# Editing a minibinder against TraF

The target was TraF, a plasmid transfer protein from Escherichia coli. Its binding site combined an exposed strand edge, hydrophobic side chains and surrounding loops.

Target sequence: ARVNTTKSIPVGLYWTSSAPVEKGAYVLFCPPQLGVFDDAKERGYIGAGFCQGGYGYMMKRVLAAKDDAVAVADDGVRVNGELLPLSAPIKADKAGRPLPRYQSNSYTLGNSEVLLMSDVSATSFDGRYFGPINRSQIKTVIRPVITW

Starting 85-residue minibinder: LNLEGLTEEQKEISLRMIKILGRVMAEAEQGELSDEILAQFRKIFGDNFKVEYYYNFIIIKFRAKSGEIQELVVAHGPSKKYKNQ

All structures and binding outcomes here were predicted by computation, not measured.

At the start, the binder's third strand paired with TraF's Gly12, Tyr14 and Thr16 through backbone hydrogen bonds. Its first helix covered target Leu13, Trp15, Ile146 and Trp148, while its second strand met target Leu28, Tyr57 and Met59. Each design was made from the running best, initially this binder, and edits were carried forward only where stated.

## Ile18→Phe, Val73→Tyr, Ala75→Met

Ile18 in the first helix touched TraF's Ile146. In the third strand, Val73 met target Met59, and Ala75 met target Val11 and Tyr14. The edits were predicted to be neutral. Both strand positions kept their backbone bonds and reached more target residues, so broader contact did not guarantee a gain.

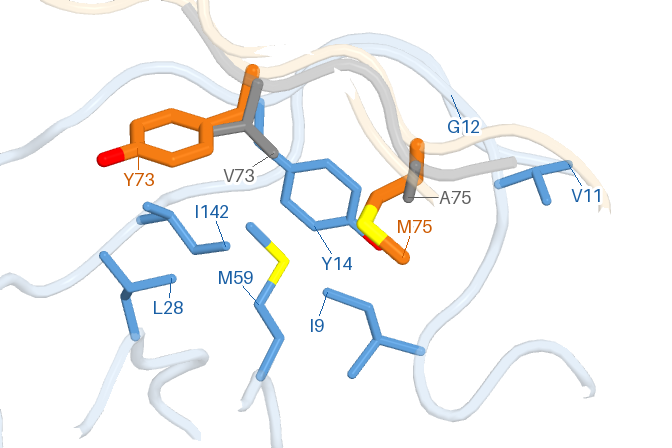
Val73→Tyr and Ala75→Met near target Tyr14 and Met59, with old side chains gray, new ones orange and target residues blue. Throughout, dashed lines are the polar contacts of just the one model drawn; the discussion ignores those that don't recur across predictions.

## Pro78→Lys

The binder's loop residue Pro78 grazed TraF's Thr5. Its replacement ranked about the same. Lysine bonded to the backbone of target Val3 but approached target Arg2, where charge repulsion may have offset the benefit.

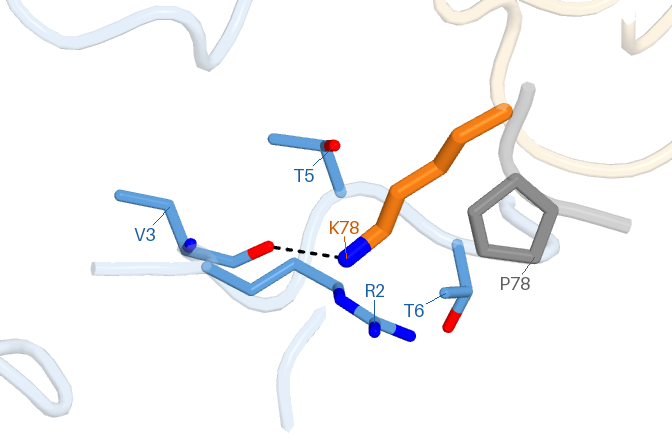
Pro78→Lys beside target Arg2, Val3 and Thr6.

## Met17→Leu, Tyr54→His, Lys83→Glu

Helical Met17 rested on TraF's Leu13, loop residue Tyr54 on its Tyr57, and Lys83 in the tail brushed its Gly44. The ranking held steady. Leu17 and His54 kept the same partners, while Glu83 added a backbone hydrogen bond with target Arg2, without evident advantage.

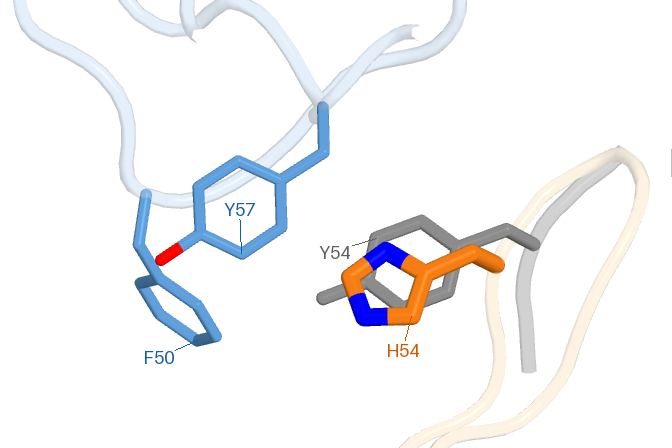
Tyr54→His beside target Phe50 and Tyr57.

## Gln10→Tyr, Ser14→Met, Glu71→Leu

In the first helix, Gln10 touched TraF's Trp15 and Ser14 hydrogen-bonded to it; strand residue Glu71 paired with target Thr16. Neither gain nor loss was predicted. The binder shifted, placing all three new side chains against target Trp15 but losing its N-terminal contacts with target Val145, perhaps an even trade.

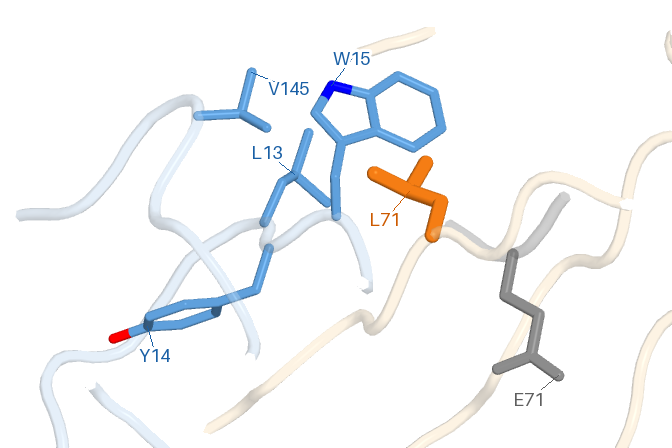
Glu71→Leu near target Leu13 and Trp15, with the old binder overlaid on the new pose.

## Ile18→Val

The binder's Ile18 leaned on TraF's Ile146. Shortening it was predicted to be neutral. Valine only skimmed target Leu13 and Ile146, suggesting that close packing here was dispensable.

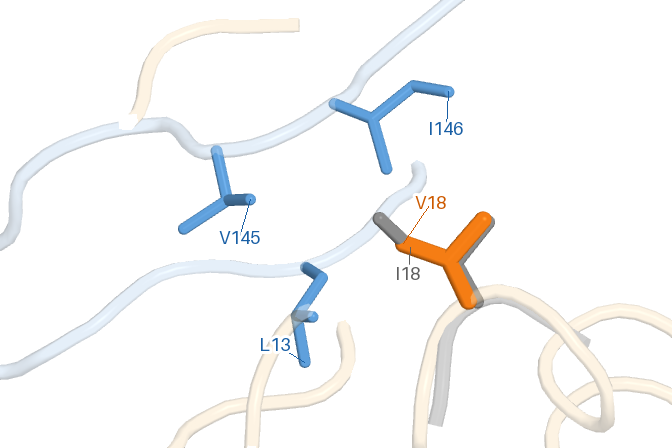
Ile18→Val near target Leu13 and Ile146.

## Asn2→Leu, Phe57→Ile, Lys83→Leu

Asn2 paired with TraF's Val145 backbone, second-strand Phe57 contacted target Leu28, Tyr57 and Met59, and Lys83 grazed target Gly44. This design ranked level with the running best. In a shifted pose, Leu2 retained the backbone bond, which needs no particular side chain. Ile57 lost target Met59, and Leu83 had no lasting partner.

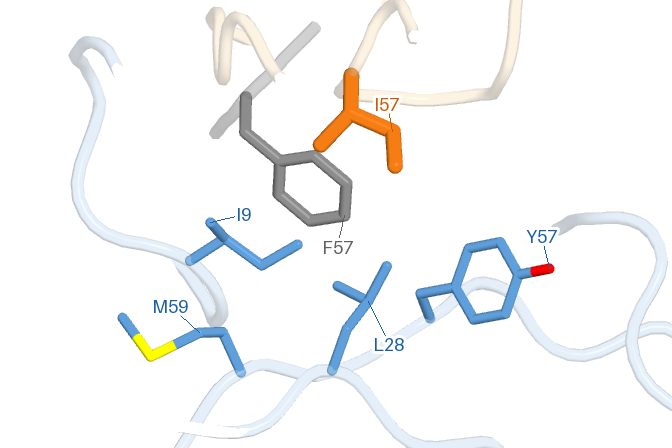
Phe57→Ile among target Leu28, Tyr57 and Met59.

## Asn56→Asp

Asn56, in the loop before the second strand, lay loosely against TraF's Thr6, Lys7 and Ser8. The edit was predicted to be beneficial and was carried forward. Aspartate formed a hydrogen bond with target Ser8. Similar in size to asparagine but negatively charged, it probably made a better acceptor, especially near the target's positive Lys7.

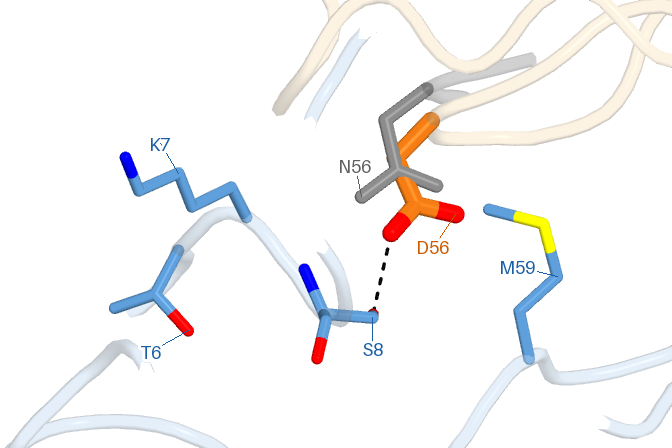
Asn56→Asp beside target Thr6, Lys7 and Ser8.

## Gly22→Asn, Phe62→Tyr, Lys83→Gln

Helical Gly22 had no regular partner, second-strand Phe62 touched TraF's Trp15, and Lys83 now brushed its Arg2. A slight predicted gain made this the running best. Asn22 just reached target Trp148 and the other two kept their partners, so the contacts left the gain unexplained.

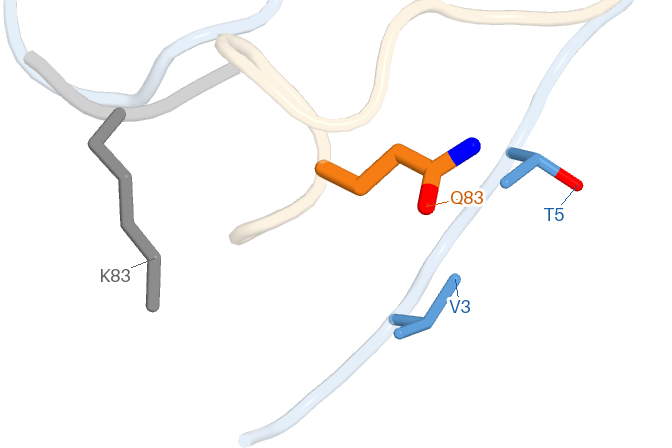
Lys83→Gln near target Val3 and Thr5, with the old binder overlaid on the new pose.

## Tyr54→Met, Phe57→Ile, Gln85→Trp

Tyr54 covered TraF's Gly56 and Tyr57, Phe57 covered its Leu28, Tyr57 and Met59, and terminal Gln85 skimmed its Arg2 and other loop residues. A large predicted loss followed. Trp85 settled on TraF's N-terminus, but Ile57 missed target Tyr57 and Asp56 lost its bond to target Ser8. Ile57 had been tolerated earlier, so it could not be singled out.

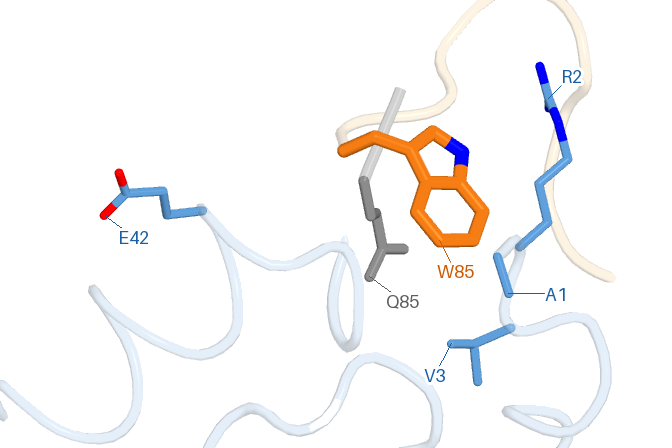
Gln85→Trp near target Ala1, Arg2 and Val3, with the old binder overlaid on the new pose.

## Ala39→Lys

Ala39, in the second helix, made no consistent contact with TraF. The prediction was essentially unchanged. Lysine found no partner either, as expected away from the interface.

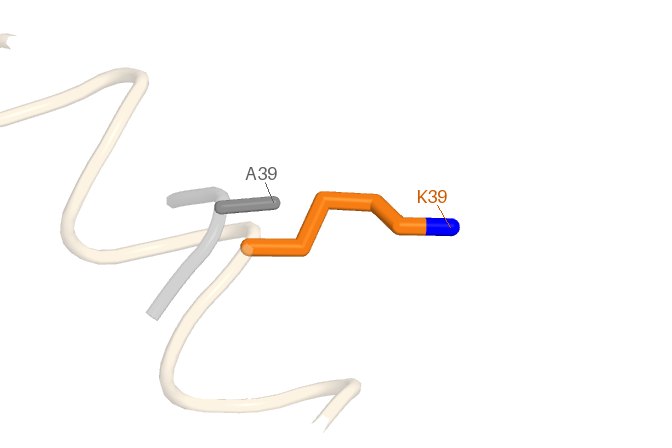
Ala39→Lys, with no target residue close enough to draw.

## Leu15→Arg, Tyr55→Phe, Tyr62→Phe

Helical Leu15 lacked a target partner, loop residue Tyr55 touched TraF's Tyr45, and Tyr62 touched its Trp15. Together the edits were predicted to be neutral. Arg15 stayed unengaged and Phe55 met target Asn4. Phe62 kept its partner, suggesting that the hydroxyl there mattered little.

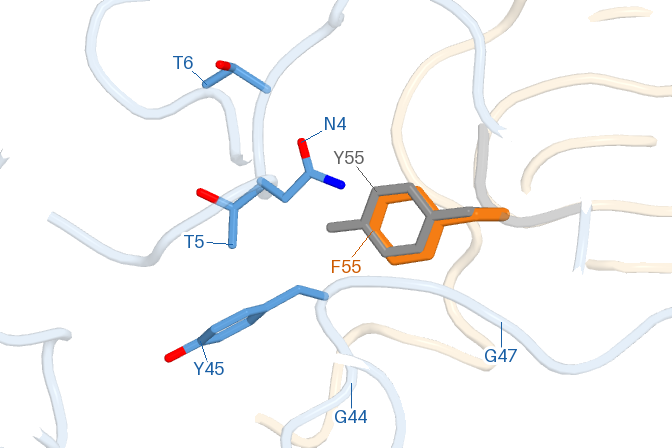
Tyr55→Phe near target Asn4 and Tyr45.

## Leu21→Ile, Gln83→Lys, Asn84→Gln

Helical Leu21 sat against TraF's Gly12, Leu13 and Trp148; both tail residues made only glancing contacts, including target Arg2. The design ranked much as before. Ile21 kept only target Trp148 and Lys83 disengaged, while Gln84 bonded to the backbone of target Gly44, possibly compensating.

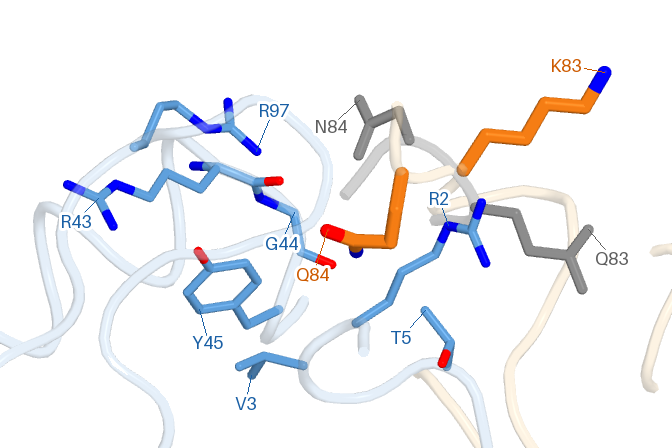
Asn84→Gln and Gln83→Lys near target Arg2, Gly44 and Tyr45.

## Gln10→Met, Asp56→Ile, Ile59→Val

Gln10 touched TraF's Trp15, Asp56 bonded to its Ser8, and second-strand Ile59 met its Leu28 and Tyr57. The combination was predicted to be strongly deleterious. Met10 kept its partner, Ile56 traded the hydrogen bond for contact with target Met59, and Val59 fell out of reach. Lost polarity, lost packing or both may have been responsible.

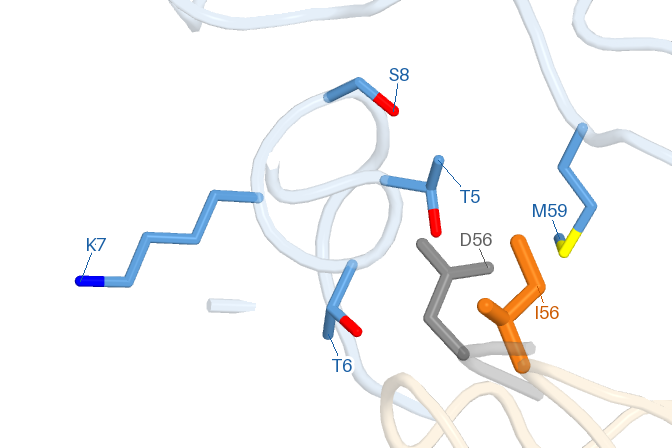
Asp56→Ile near target Ser8 and Met59.

## Gln10→Val, Tyr82→His, Gln85→Lys

Gln10 lay on TraF's Trp15; in the tail, Tyr82 met target Gly47 and Gln85 brushed several target loop residues. No clear change was predicted. Val10 kept its partner, His82 loosened, and Lys85 bonded to the backbone of target Lys41 despite their like charges. Asp56 lost its bond to target Ser8, which was evidently not indispensable.

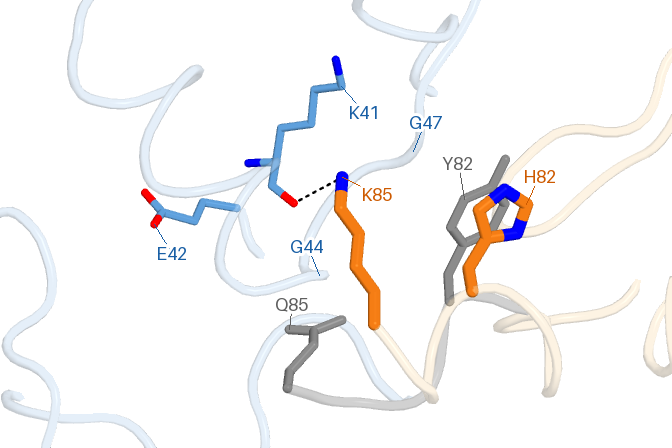
Gln85→Lys and Tyr82→His near target Lys41 and Gly47, with the old binder overlaid on the new pose.

## Ile13→Leu, Ser14→Trp, His76→Phe

Helical Ile13 pressed against TraF's Trp15, Ser14 hydrogen-bonded to it, and loop residue His76 grazed target Val11. This design ranked far worse. Leu13 and Trp14 of the binder both touched target Trp15, and Phe76 reached target Arg2. The serine's bond vanished and Met17 left target Leu13, suggesting that tryptophan's bulk disturbed the helix where flexible methionine had been tolerated.

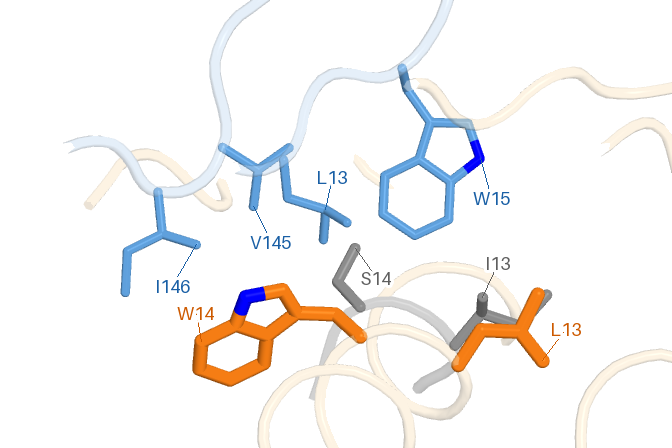
Ser14→Trp and Ile13→Leu near target Leu13, Trp15 and Val145.

## Met25→Leu, Tyr55→Trp, Leu72→Trp

Helical Met25 touched TraF's Val11 and Trp148, Tyr55 its Tyr45, and third-strand Leu72 its Leu13 and Trp15. The result was a predicted loss. Leu25 lost target Trp148 and Trp55 bonded to the backbone of target Asn4. Trp72 kept its partners but may have crowded the helix, since Gln10, Ile13 and Ser14 all left target Trp15.

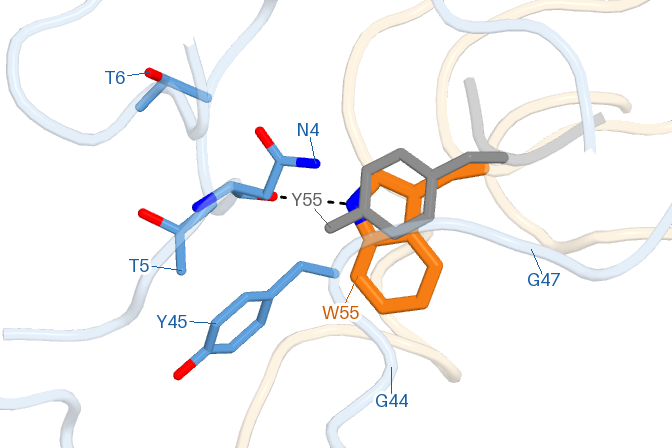
Tyr55→Trp near target Asn4, Gly44 and Tyr45.

## Glu36→Gln, Tyr55→Ile, Gly77→Glu

Glu36 in the second helix had no target partner, Tyr55 touched TraF's Tyr45, and loop residue Gly77 skimmed its Val11. The design ranked slightly better and became the running best. Ile55 contacted target Tyr45 and Ile46, Glu77 formed a salt bridge with target Lys7, and Gln36 remained unengaged. Packing and charge pairing were both plausible contributors, though neither was isolated.

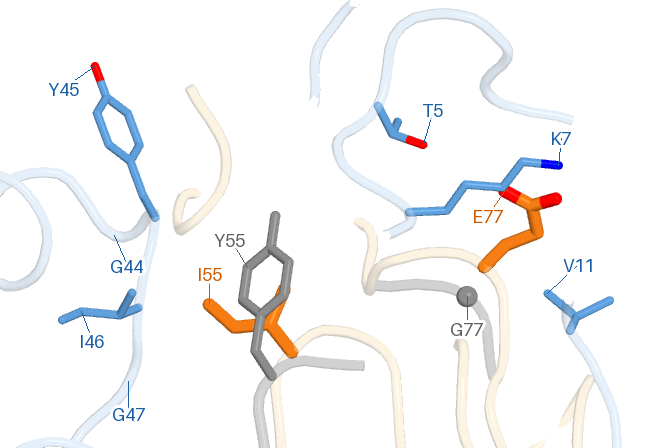
Tyr55→Ile and Gly77→Glu near target Lys7, Tyr45 and Ile46.

## Asp56→Ser, Phe57→Met, Glu71→Leu

Asp56 bonded to the side chain and backbone of TraF's Ser8, Phe57 covered its Leu28, Tyr57 and Met59, and Glu71 paired with its Thr16. The predicted effect was neutral. Met57 and Leu71 preserved those contacts, while Ser56 bonded to target Thr6 instead, suggesting that another small polar residue could serve this loop.

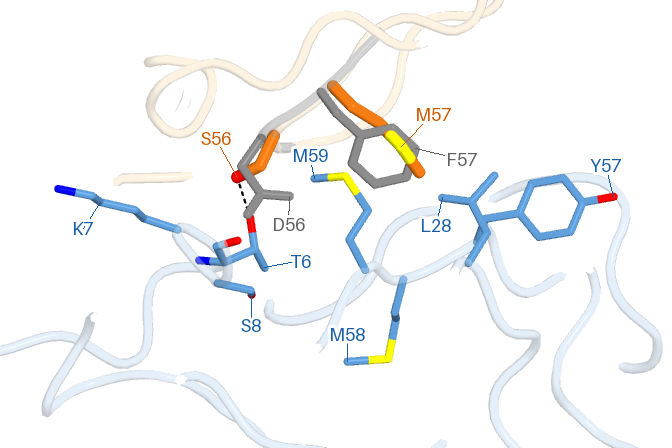
Phe57→Met and Asp56→Ser near target Thr6, Ser8, Leu28 and Tyr57.

## Asn56→Asp and the other retained edits

The best design overall: LNLEGLTEEQKEISLRMIKILNRVMAEAEQGELSDQILAQFRKIFGDNFKVEYYIDFIIIKYRAKSGEIQELVVAHEPSKKYQNQ

It combined Asn56→Asp with Gly22→Asn, Phe62→Tyr, Lys83→Gln, Glu36→Gln, Tyr55→Ile and Gly77→Glu. It ranked far better than the start, with a confidently predicted interface. Only Asn56→Asp had shown a predicted gain on its own.

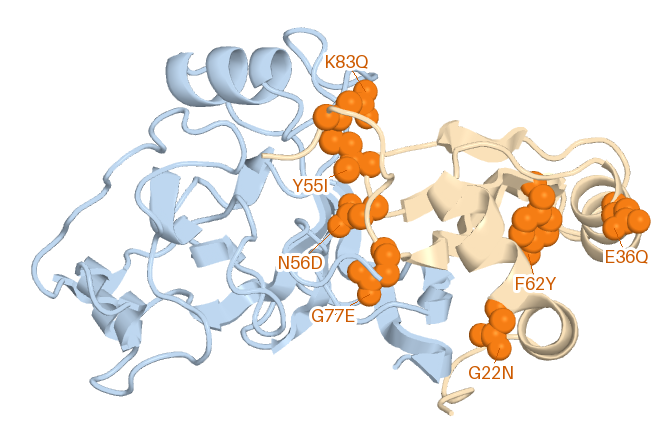
The final complex, with TraF pale blue, the binder pale orange and side chains that differ from the start as orange spheres.

## What the predictions favored

The favored interface rested on backbone pairing between binder positions 71, 73 and 75 and TraF's strand edge, which tolerated several side-chain changes. Alongside it, medium-sized hydrophobic residues at binder positions 13, 17, 21, 25 and 72 covered target Val11, Leu13, Trp15 and Trp148. Serine at 14 and an aromatic ring at 62 also met target Trp15. Phenylalanine or methionine at binder position 57, with isoleucine at 59, suited the patch around target Tyr57.

Against the target's polar Thr6 to Ser8 loop, the predictions favored a small hydrogen-bonding residue at binder position 56, most clearly aspartate. More tentatively, they favored glutamate at 77 opposite target Lys7, and isoleucine at 55 against target Tyr45 and Ile46.

Extra contacts from the binder's tail brought no reliable benefit. The predictions disfavored designs with tryptophan at binder position 14 or 72, isoleucine at 56 combined with valine at 59, or both aromatics at 54 and 57 replaced alongside tryptophan at 85. Each warning came from grouped edits, so it applied most firmly to the combination tried.